The starting design was a nanobody modelled against a GIY-YIG nuclease family protein from Pseudomonadota, with all three CDR loops resting on a surface formed mostly by target loops.

Target sequence: MDLRDHAPVAIRPTGPKRAIGRSGIPSERLIPIEIIGEPTAGPKAGVVYVLKSAYGYKVGRTRNVPARMRAFGVHLPIVYTIPFCAWFDDCHEAERRYHNMFATKRINGEWFDLTDSDVEKIRMRA

Starting nanobody: QVKLEESGGGSVQAGGSLRLSCAASGHTYSIYIMGWFRQVPGKEREGVARILTRNGRTWYADSVRDRFTISQDNAKNTVYLQMNSLKLEDTAIYYCTLAEFPPDNPDGIYVVWGQGTQVTVSS

Backbone model:
Amino acid sequence: MDLRDHAPVAIRPTGPKRAIGRSGIPSERLIPIEIIGEPTAGPKAGVVYVLKSAYGYKVGRTRNVPARMRAFGVHLPIVYTIPFCAWFDDCHEAERRYHNMFATKRINGEWFDLTDSDVEKIRMRA
Amino acid sequence: QVKLEESGGGSVQAGGSLRLSCAASGHTYSIYIMGWFRQVPGKEREGVARILTRNGRTWYADSVRDRFTISQDNAKNTVYLQMNSLKLEDTAIYYCTLAEFPPDNPDGIYVVWGQGTQVTVSS
């Protein structure tokens, strides 16, 4: 049987350029390249995050960035990066607004066929 | 089970053309993306081109934009990659992929890979 009935695991580099204990490396699937804004104390505060892949962009929300990114690292079987997370006072409303704004570009669920210009609108919190 | 049948690879001189084909069967969801990644030995796979089969929207890597064209024949569940103006750096193993998006899991994506097709560009 050919093992191609599931995606091969995307391999992060394991060479000397990644010292043990270092963080902030853009190629990691756990750390956003950029964090925009600051958390607030409100009960609806959280981020809208963007995952970038060859299959499109995922636009989602979370109140716990490390836990959510770790879950993707374990469960999402594709190569991706995390261009940014952006803080909002109401991340549910923010996510809903962007999902509506880009509804015509939706692939399925929270995955969208966005351009770089579209992604920049989210980054600017427009 | 999803199956991908790849064809069309081979050797060609720089400036030449090749056409890859990938026929899909066994997929269960109506929303899926087909396309190609390529891999040079010792390097990570990179996306080359993809098409969202429902509406025909395409994406291309910058390195192949305007030289490669992805298209589909939905009656045959087949996608094609027309590769024109081939360069030495296009030499790689090209893998057809099919990515399905389950409607009941908004985070989910399931990817199947073909066996790979060698493309060799020589001077």

Residues are numbered sequentially along each chain, not by an antibody scheme. The binder's Phe37, Ala99, Ile109 and Val111 gathered around target Tyr55, while its Ile31, Ile33, Leu52 and Phe101 covered target Ile107. Binder Arg50 and Arg57 formed salt bridges with target Asp113, and binder Asp107 paired with target Lys58 and Arg68. Every structure and binding outcome here came from computation, not experiment. Each variant was compared with the baseline, the best design up to that point.

The first variant changed arginine 50 to lysine and phenylalanine 101 to alanine. Besides its salt bridge, Arg50 in CDR2 had hydrogen-bonded to the backbone of target Ala54, while Phe101 in CDR3 had lain against target Ile107, Asn108 and Trp111. Predicted binding was weaker. No reliable pose emerged, though removing a large aromatic ring was a plausible cost.

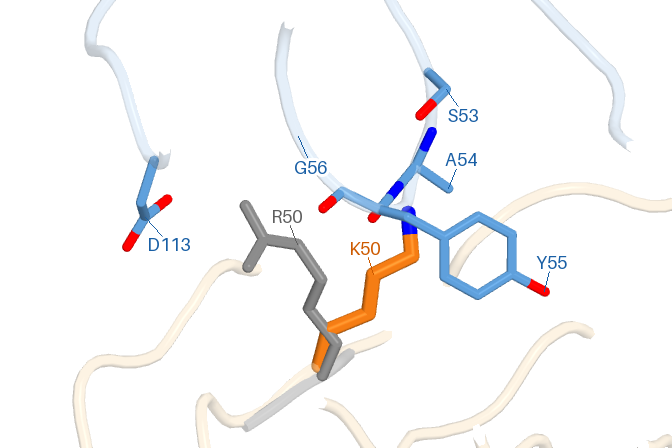
Arginine 50 to lysine near target Ala54 and Asp113, overlaid on the baseline pose, with the old side chain gray, the new one orange and target residues blue. These views use one predicted model apiece and draw its polar contacts as dashes; the text counts only contacts that most of the models share.

Next came isoleucine 33 to aspartate with arginine 50 to glutamine. Ile33 in CDR1 had touched target Ile107, and Arg50 had held target Ala54 and Asp113. The pair was computed to be unfavorable. Its placement was uncertain, but putting a charge beside a hydrophobic side chain and giving up a salt bridge could both have contributed.

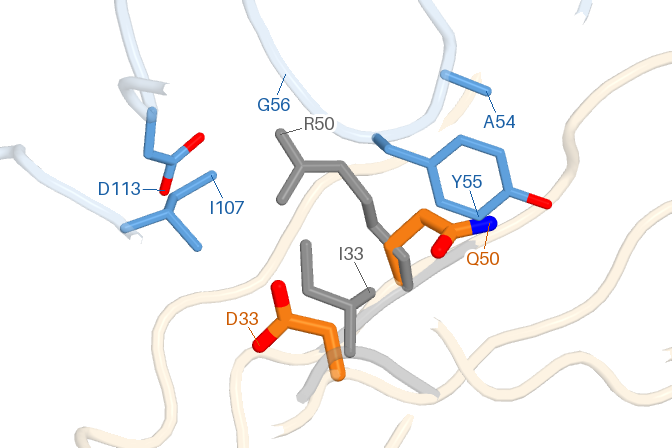
Isoleucine 33 to aspartate and arginine 50 to glutamine, overlaid on the baseline pose near target Ala54, Ile107 and Asp113.

Arginine 57 to tyrosine was combined with aspartate 107 to glutamate. Arg57 had paired with target Asp113, and Asp107 with target Lys58 and Arg68, close to the like charge of target Glu110. Computed binding went down, with no dependable structure to inspect. Tyrosine cannot form arginine's salt bridge, and the longer glutamate may have placed its charge less well.

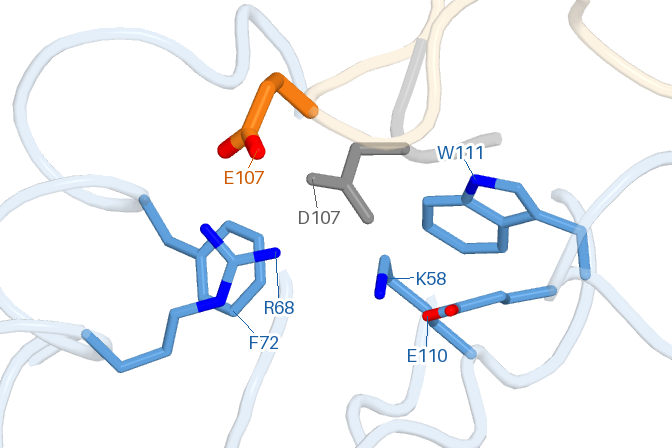
Aspartate 107 to glutamate, overlaid on the baseline pose beside target Lys58, Arg68 and Glu110.

Within CDR1, isoleucine 31 to valine accompanied glycine 35 to valine. Ile31 had rested on target Ile107 and Asn108, whereas Gly35 had made no lasting contact. The modelled interface improved, and this variant became the baseline. Val31 only grazed target Ile107, but Val35 settled against target Ala54 and Tyr55. Binder Thr97 also gained packing and a hydrogen bond with that tyrosine, and binder Ile109 reached target Pro77. Filling the space left by glycine was the likeliest benefit, although neither mutation was tested alone.

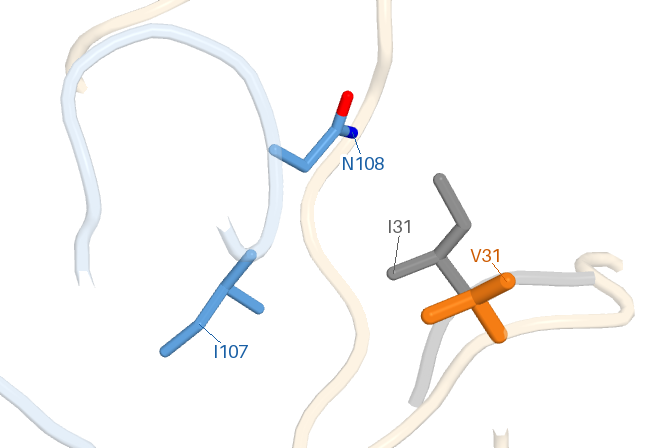
Isoleucine 31 to valine beside target Ile107 and Asn108.

The next mutations were threonine 97 to glutamate and aspartate 107 to tyrosine. Thr97 had engaged target Tyr55, and Asp107 had still paired with target Lys58 and Arg68. Together they were expected to hurt. In a shifted pose, Tyr107 lay on target Ala71, Phe72, His75 and Leu76. Glu97 kept the hydrogen bond but lost the packing, and binder Ile33 left target Ile107. These losses and the missing salt bridges may have outweighed the new aromatic contact.

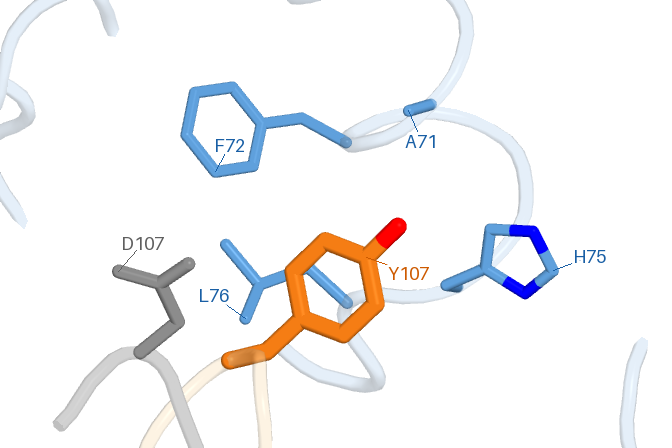
Aspartate 107 to tyrosine near target Ala71, Phe72, His75 and Leu76, with the old binder overlaid on the new pose.

Another variant joined arginine 50 to lysine, arginine 54 to serine and proline 102 to glutamine. On the target, Arg50 had contacted Ala54, Tyr55 and Asp113, Arg54 had bonded to the backbone of Arg106 and Ile107, and Pro102 had brushed Asn108. Predicted binding was essentially unchanged, so the baseline stayed. The pose moved, Lys50 kept the salt bridge, Ser54 lost contact and Gln102 remained peripheral. Lysine's acceptance here suggested that losing binder Phe101 had been the first variant's larger problem.

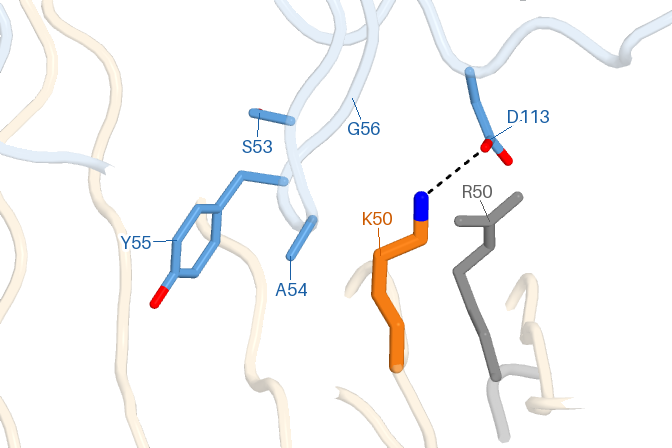
Arginine 50 to lysine beside target Ala54, Tyr55 and Asp113.

Arginine 50 to phenylalanine was then tried with glycine 108 to tryptophan and valine 111 to methionine. Arg50 had paired with target Asp113, Gly108 had skimmed target Trp111, and the binder's Val111 had leaned on target Tyr55. Computed binding went down sharply, and the binder could not be placed with confidence. Crowding from tryptophan at a glycine position was one possible cause, alongside the lost charge.

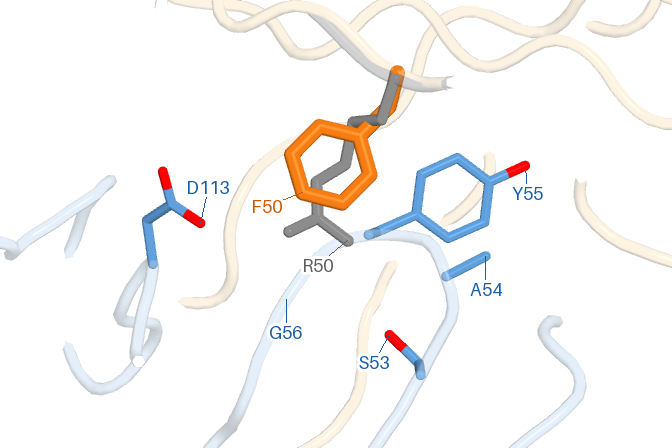
Arginine 50 to phenylalanine, overlaid on the baseline pose near target Ala54, Tyr55 and Asp113.

Arginine 54 to glycine came with isoleucine 109 to valine. Arg54 had bonded to the target backbone at Arg106 and Ile107, and Ile109 had nestled against target Tyr55, Pro77 and Ile78. Predicted binding was much weaker, without a trustworthy pose. Since serine had been tolerated at binder position 54, suspicion fell on glycine's flexibility or valine's shorter reach.

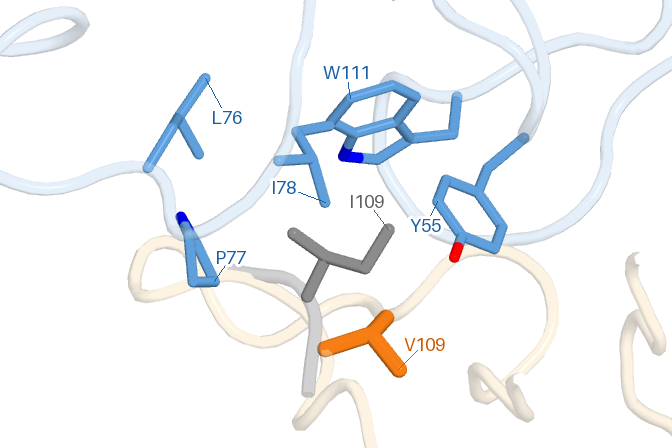
Isoleucine 109 to valine, overlaid on the baseline pose near target Tyr55, Pro77 and Ile78.

The following variant carried leucine 52 to asparagine, threonine 97 to valine and aspartate 107 to tryptophan. Leu52 had touched target Ile107, Thr97 target Tyr55, and Asp107 target Lys58 and Arg68. The combination was computed to be favorable, and all three mutations entered the baseline. As the pose adjusted, Asn52 hydrogen-bonded to target Asp113, Val97 kept only the packing on target Tyr55, and Trp107 covered the target's helical Ala71, Phe72 and His75. Binder Gly108 and Ile109 also engaged target Trp111. The broad indole ring plausibly suited the largely nonpolar helical patch, but its contribution was not isolated.

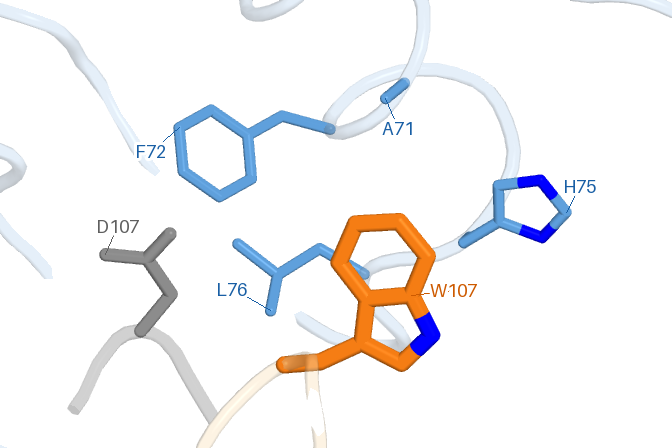
Aspartate 107 to tryptophan near target Ala71, Phe72 and His75, with the old binder overlaid on the new pose.

Asparagine 55 to serine, phenylalanine 101 to glutamine and glycine 108 to alanine followed. The binder's Asn55 had lacked a stable partner, Phe101 had contacted target Tyr55, Ile107, Asn108 and Trp111, and Gly108 had made a backbone hydrogen bond to that tryptophan. The modelled interface deteriorated greatly. In the altered pose, Ser55 and Gln101 made only glancing contacts, Ala108 lost the hydrogen bond, and binder Arg57 lost its salt bridge. This again hinted that position 101 needed its ring.

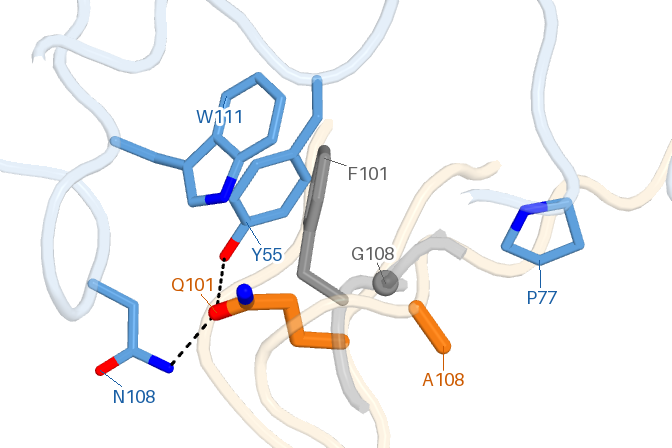
Phenylalanine 101 to glutamine and glycine 108 to alanine near target Tyr55, Asn108 and Trp111, with the old binder overlaid on the new pose.

Isoleucine 33 to methionine was paired with arginine 50 to tryptophan. Ile33 had spanned target Tyr55 and Ile107, while Arg50 had held target Asp113 and the backbone of Ala54 and Tyr55. Computed binding stayed about level, and neither mutation was kept. The pose shifted, with Met33 retaining isoleucine's contacts and both new side chains lying against target Asp113. Added packing may have offset the lost polar bonds, so a positive charge at position 50 appeared replaceable in this setting.

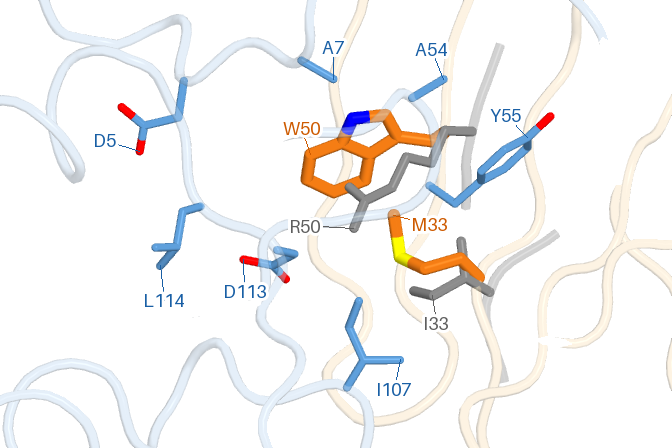
Isoleucine 33 to methionine and arginine 50 to tryptophan beside target Tyr55, Ile107 and Asp113.

Next were tyrosine 29 to serine and alanine 99 to phenylalanine. Tyr29 had scarcely reached target Asn108, whereas Ala99 had sat directly against target Tyr55. The mutations were expected to hurt badly. No convincing pose was found, but a phenyl ring may have been too large for a space that suited a methyl group.

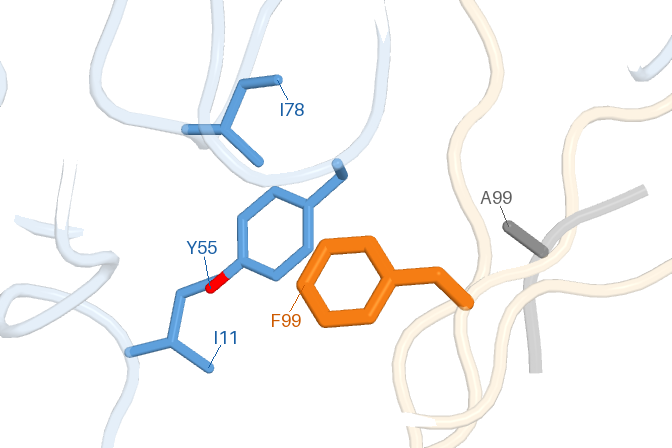
Alanine 99 to phenylalanine near target Ile11, Tyr55 and Ile78.

In CDR3, valine 97 to threonine was combined with tyrosine 110 to arginine. Val97 had rested on target Tyr55, and Tyr110 had made no consistent contact. Predicted binding was stronger, and both mutations were carried forward. The pose shifted, and Thr97 regained its hydrogen bond to target Tyr55 while keeping the packing. Threonine's hydroxyl on a valine-like shape offered a likely explanation, although Arg110, which found no steady partner, could have acted indirectly.

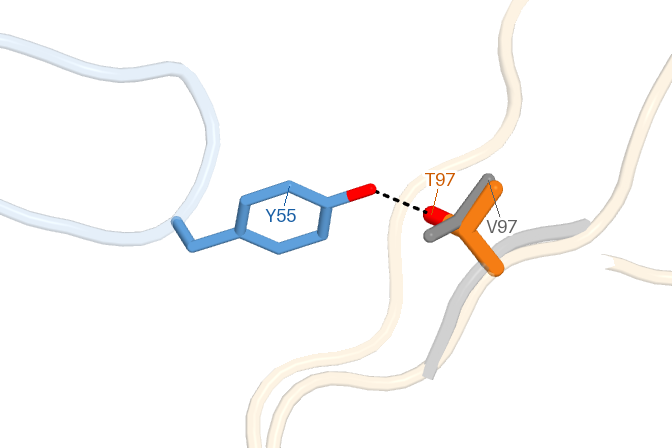
Valine 97 to threonine beside target Tyr55, with the old binder overlaid on the new pose.

Valine 35 to phenylalanine was tested with arginine 50 to tyrosine. Both old residues had contacted target Ala54 and Tyr55, and Arg50 also target Asp113. This was computed to be highly unfavorable. Phe35 kept valine's partners, but Tyr50 merely brushed target Ala54. As the binder moved, its framework Phe37 left target Ala54 and Tyr55, and its Ile33 left target Ile107. Extra bulk may have wedged these neighbors away just as arginine's bonds disappeared.

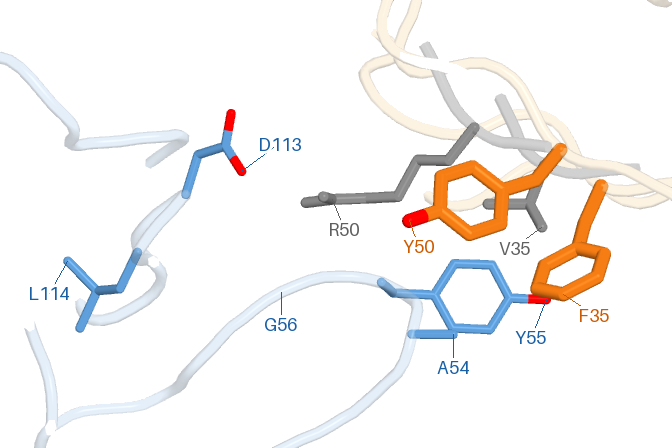
Valine 35 to phenylalanine and arginine 50 to tyrosine beside target Ala54, Tyr55 and Asp113.

Threonine 97 to tryptophan accompanied isoleucine 109 to valine. Thr97 had bonded to target Tyr55, and Ile109 had touched target Tyr55, Ile78 and Trp111. Computed binding went far down, leaving the pose unresolved. Tryptophan may have crowded the target tyrosine, but both variants containing Val109 fared very poorly, so the shorter side chain was also suspect.

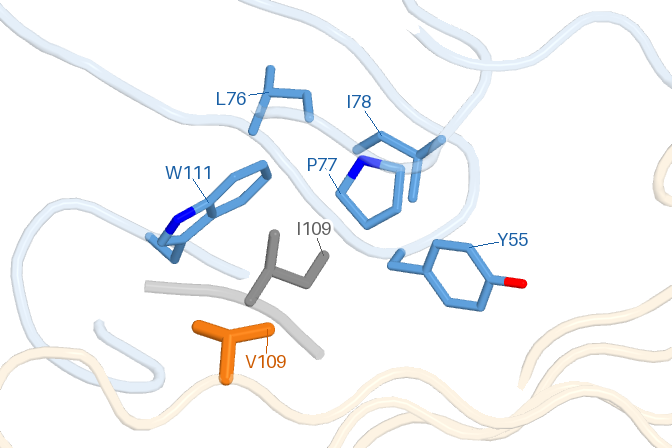
Isoleucine 109 to valine, overlaid on the baseline pose near target Tyr55, Ile78 and Trp111.

Isoleucine 33 to leucine came with threonine 97 to serine. Both old residues had lain against target Tyr55, with Ile33 also reaching target Ile107. The modelled interface deteriorated. The replacements kept those contacts, including the hydrogen bond from position 97, so the local contacts did not explain the result. A shifted pose added packing elsewhere but broke hydrogen bonds from binder Arg50 to target Tyr55 and binder Asn52 to target Asp113, which may have mattered more.

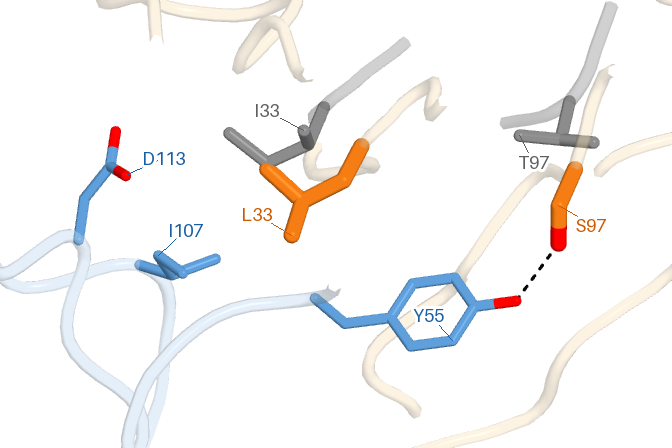
Isoleucine 33 to leucine and threonine 97 to serine near target Tyr55, Ile107 and Asp113.

The best design overall carried isoleucine 31 to valine, glycine 35 to valine, leucine 52 to asparagine, aspartate 107 to tryptophan and tyrosine 110 to arginine, with threonine restored at position 97. Its predicted binding was much stronger than the starting design's, and its interface was modelled with moderate confidence.

Final nanobody: QVKLEESGGGSVQAGGSLRLSCAASGHTYSVYIMVWFRQVPGKEREGVARINTRNGRTWYADSVRDRFTISQDNAKNTVYLQMNSLKLEDTAIYYCTLAEFPPDNPWGIRVVWGQGTQVTVSS

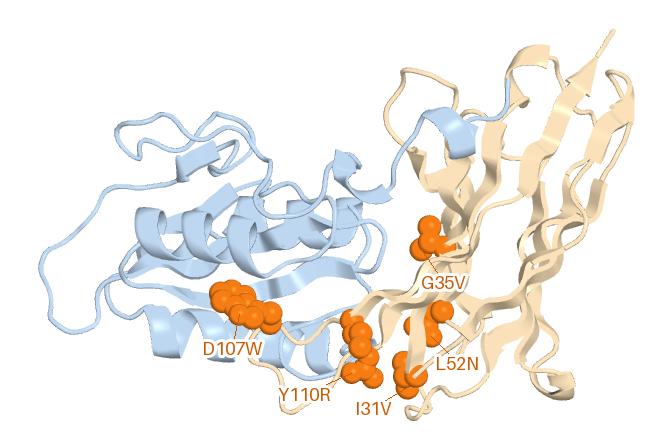
The final complex, with the target pale blue, the binder pale orange and side chains that differ from the start as orange spheres.

The predictions favored a binder that enclosed target Tyr55 with compact side chains at Val35, Thr97 and Ala99, supported by hydrophobic Ile33, Phe37, Ile109 and Val111. Threonine at 97 supplied both packing and a hydrogen bond. Large rings were favored at binder Phe101, over target Ile107 and Trp111, and at binder Trp107, against target Ala71, Phe72, His75 and Leu76. Target Asp113 was well served by positive or hydrogen-bonding partners at binder Arg50, Asn52 and Arg57, although lysine or tryptophan at 50 was tolerated in particular combinations.

The predictions disfavored variants with bulky aromatics at binder positions 35, 97, 99 or 108, acidic residues at 33 or 97, no ring at 101, or a shortened side chain at 109. Because mutations always came in groups, these preferences remained inferences about individual positions. Together they pointed to a close fit around target Tyr55, aromatic cover on the other nonpolar patches, and polar partners for target Asp113.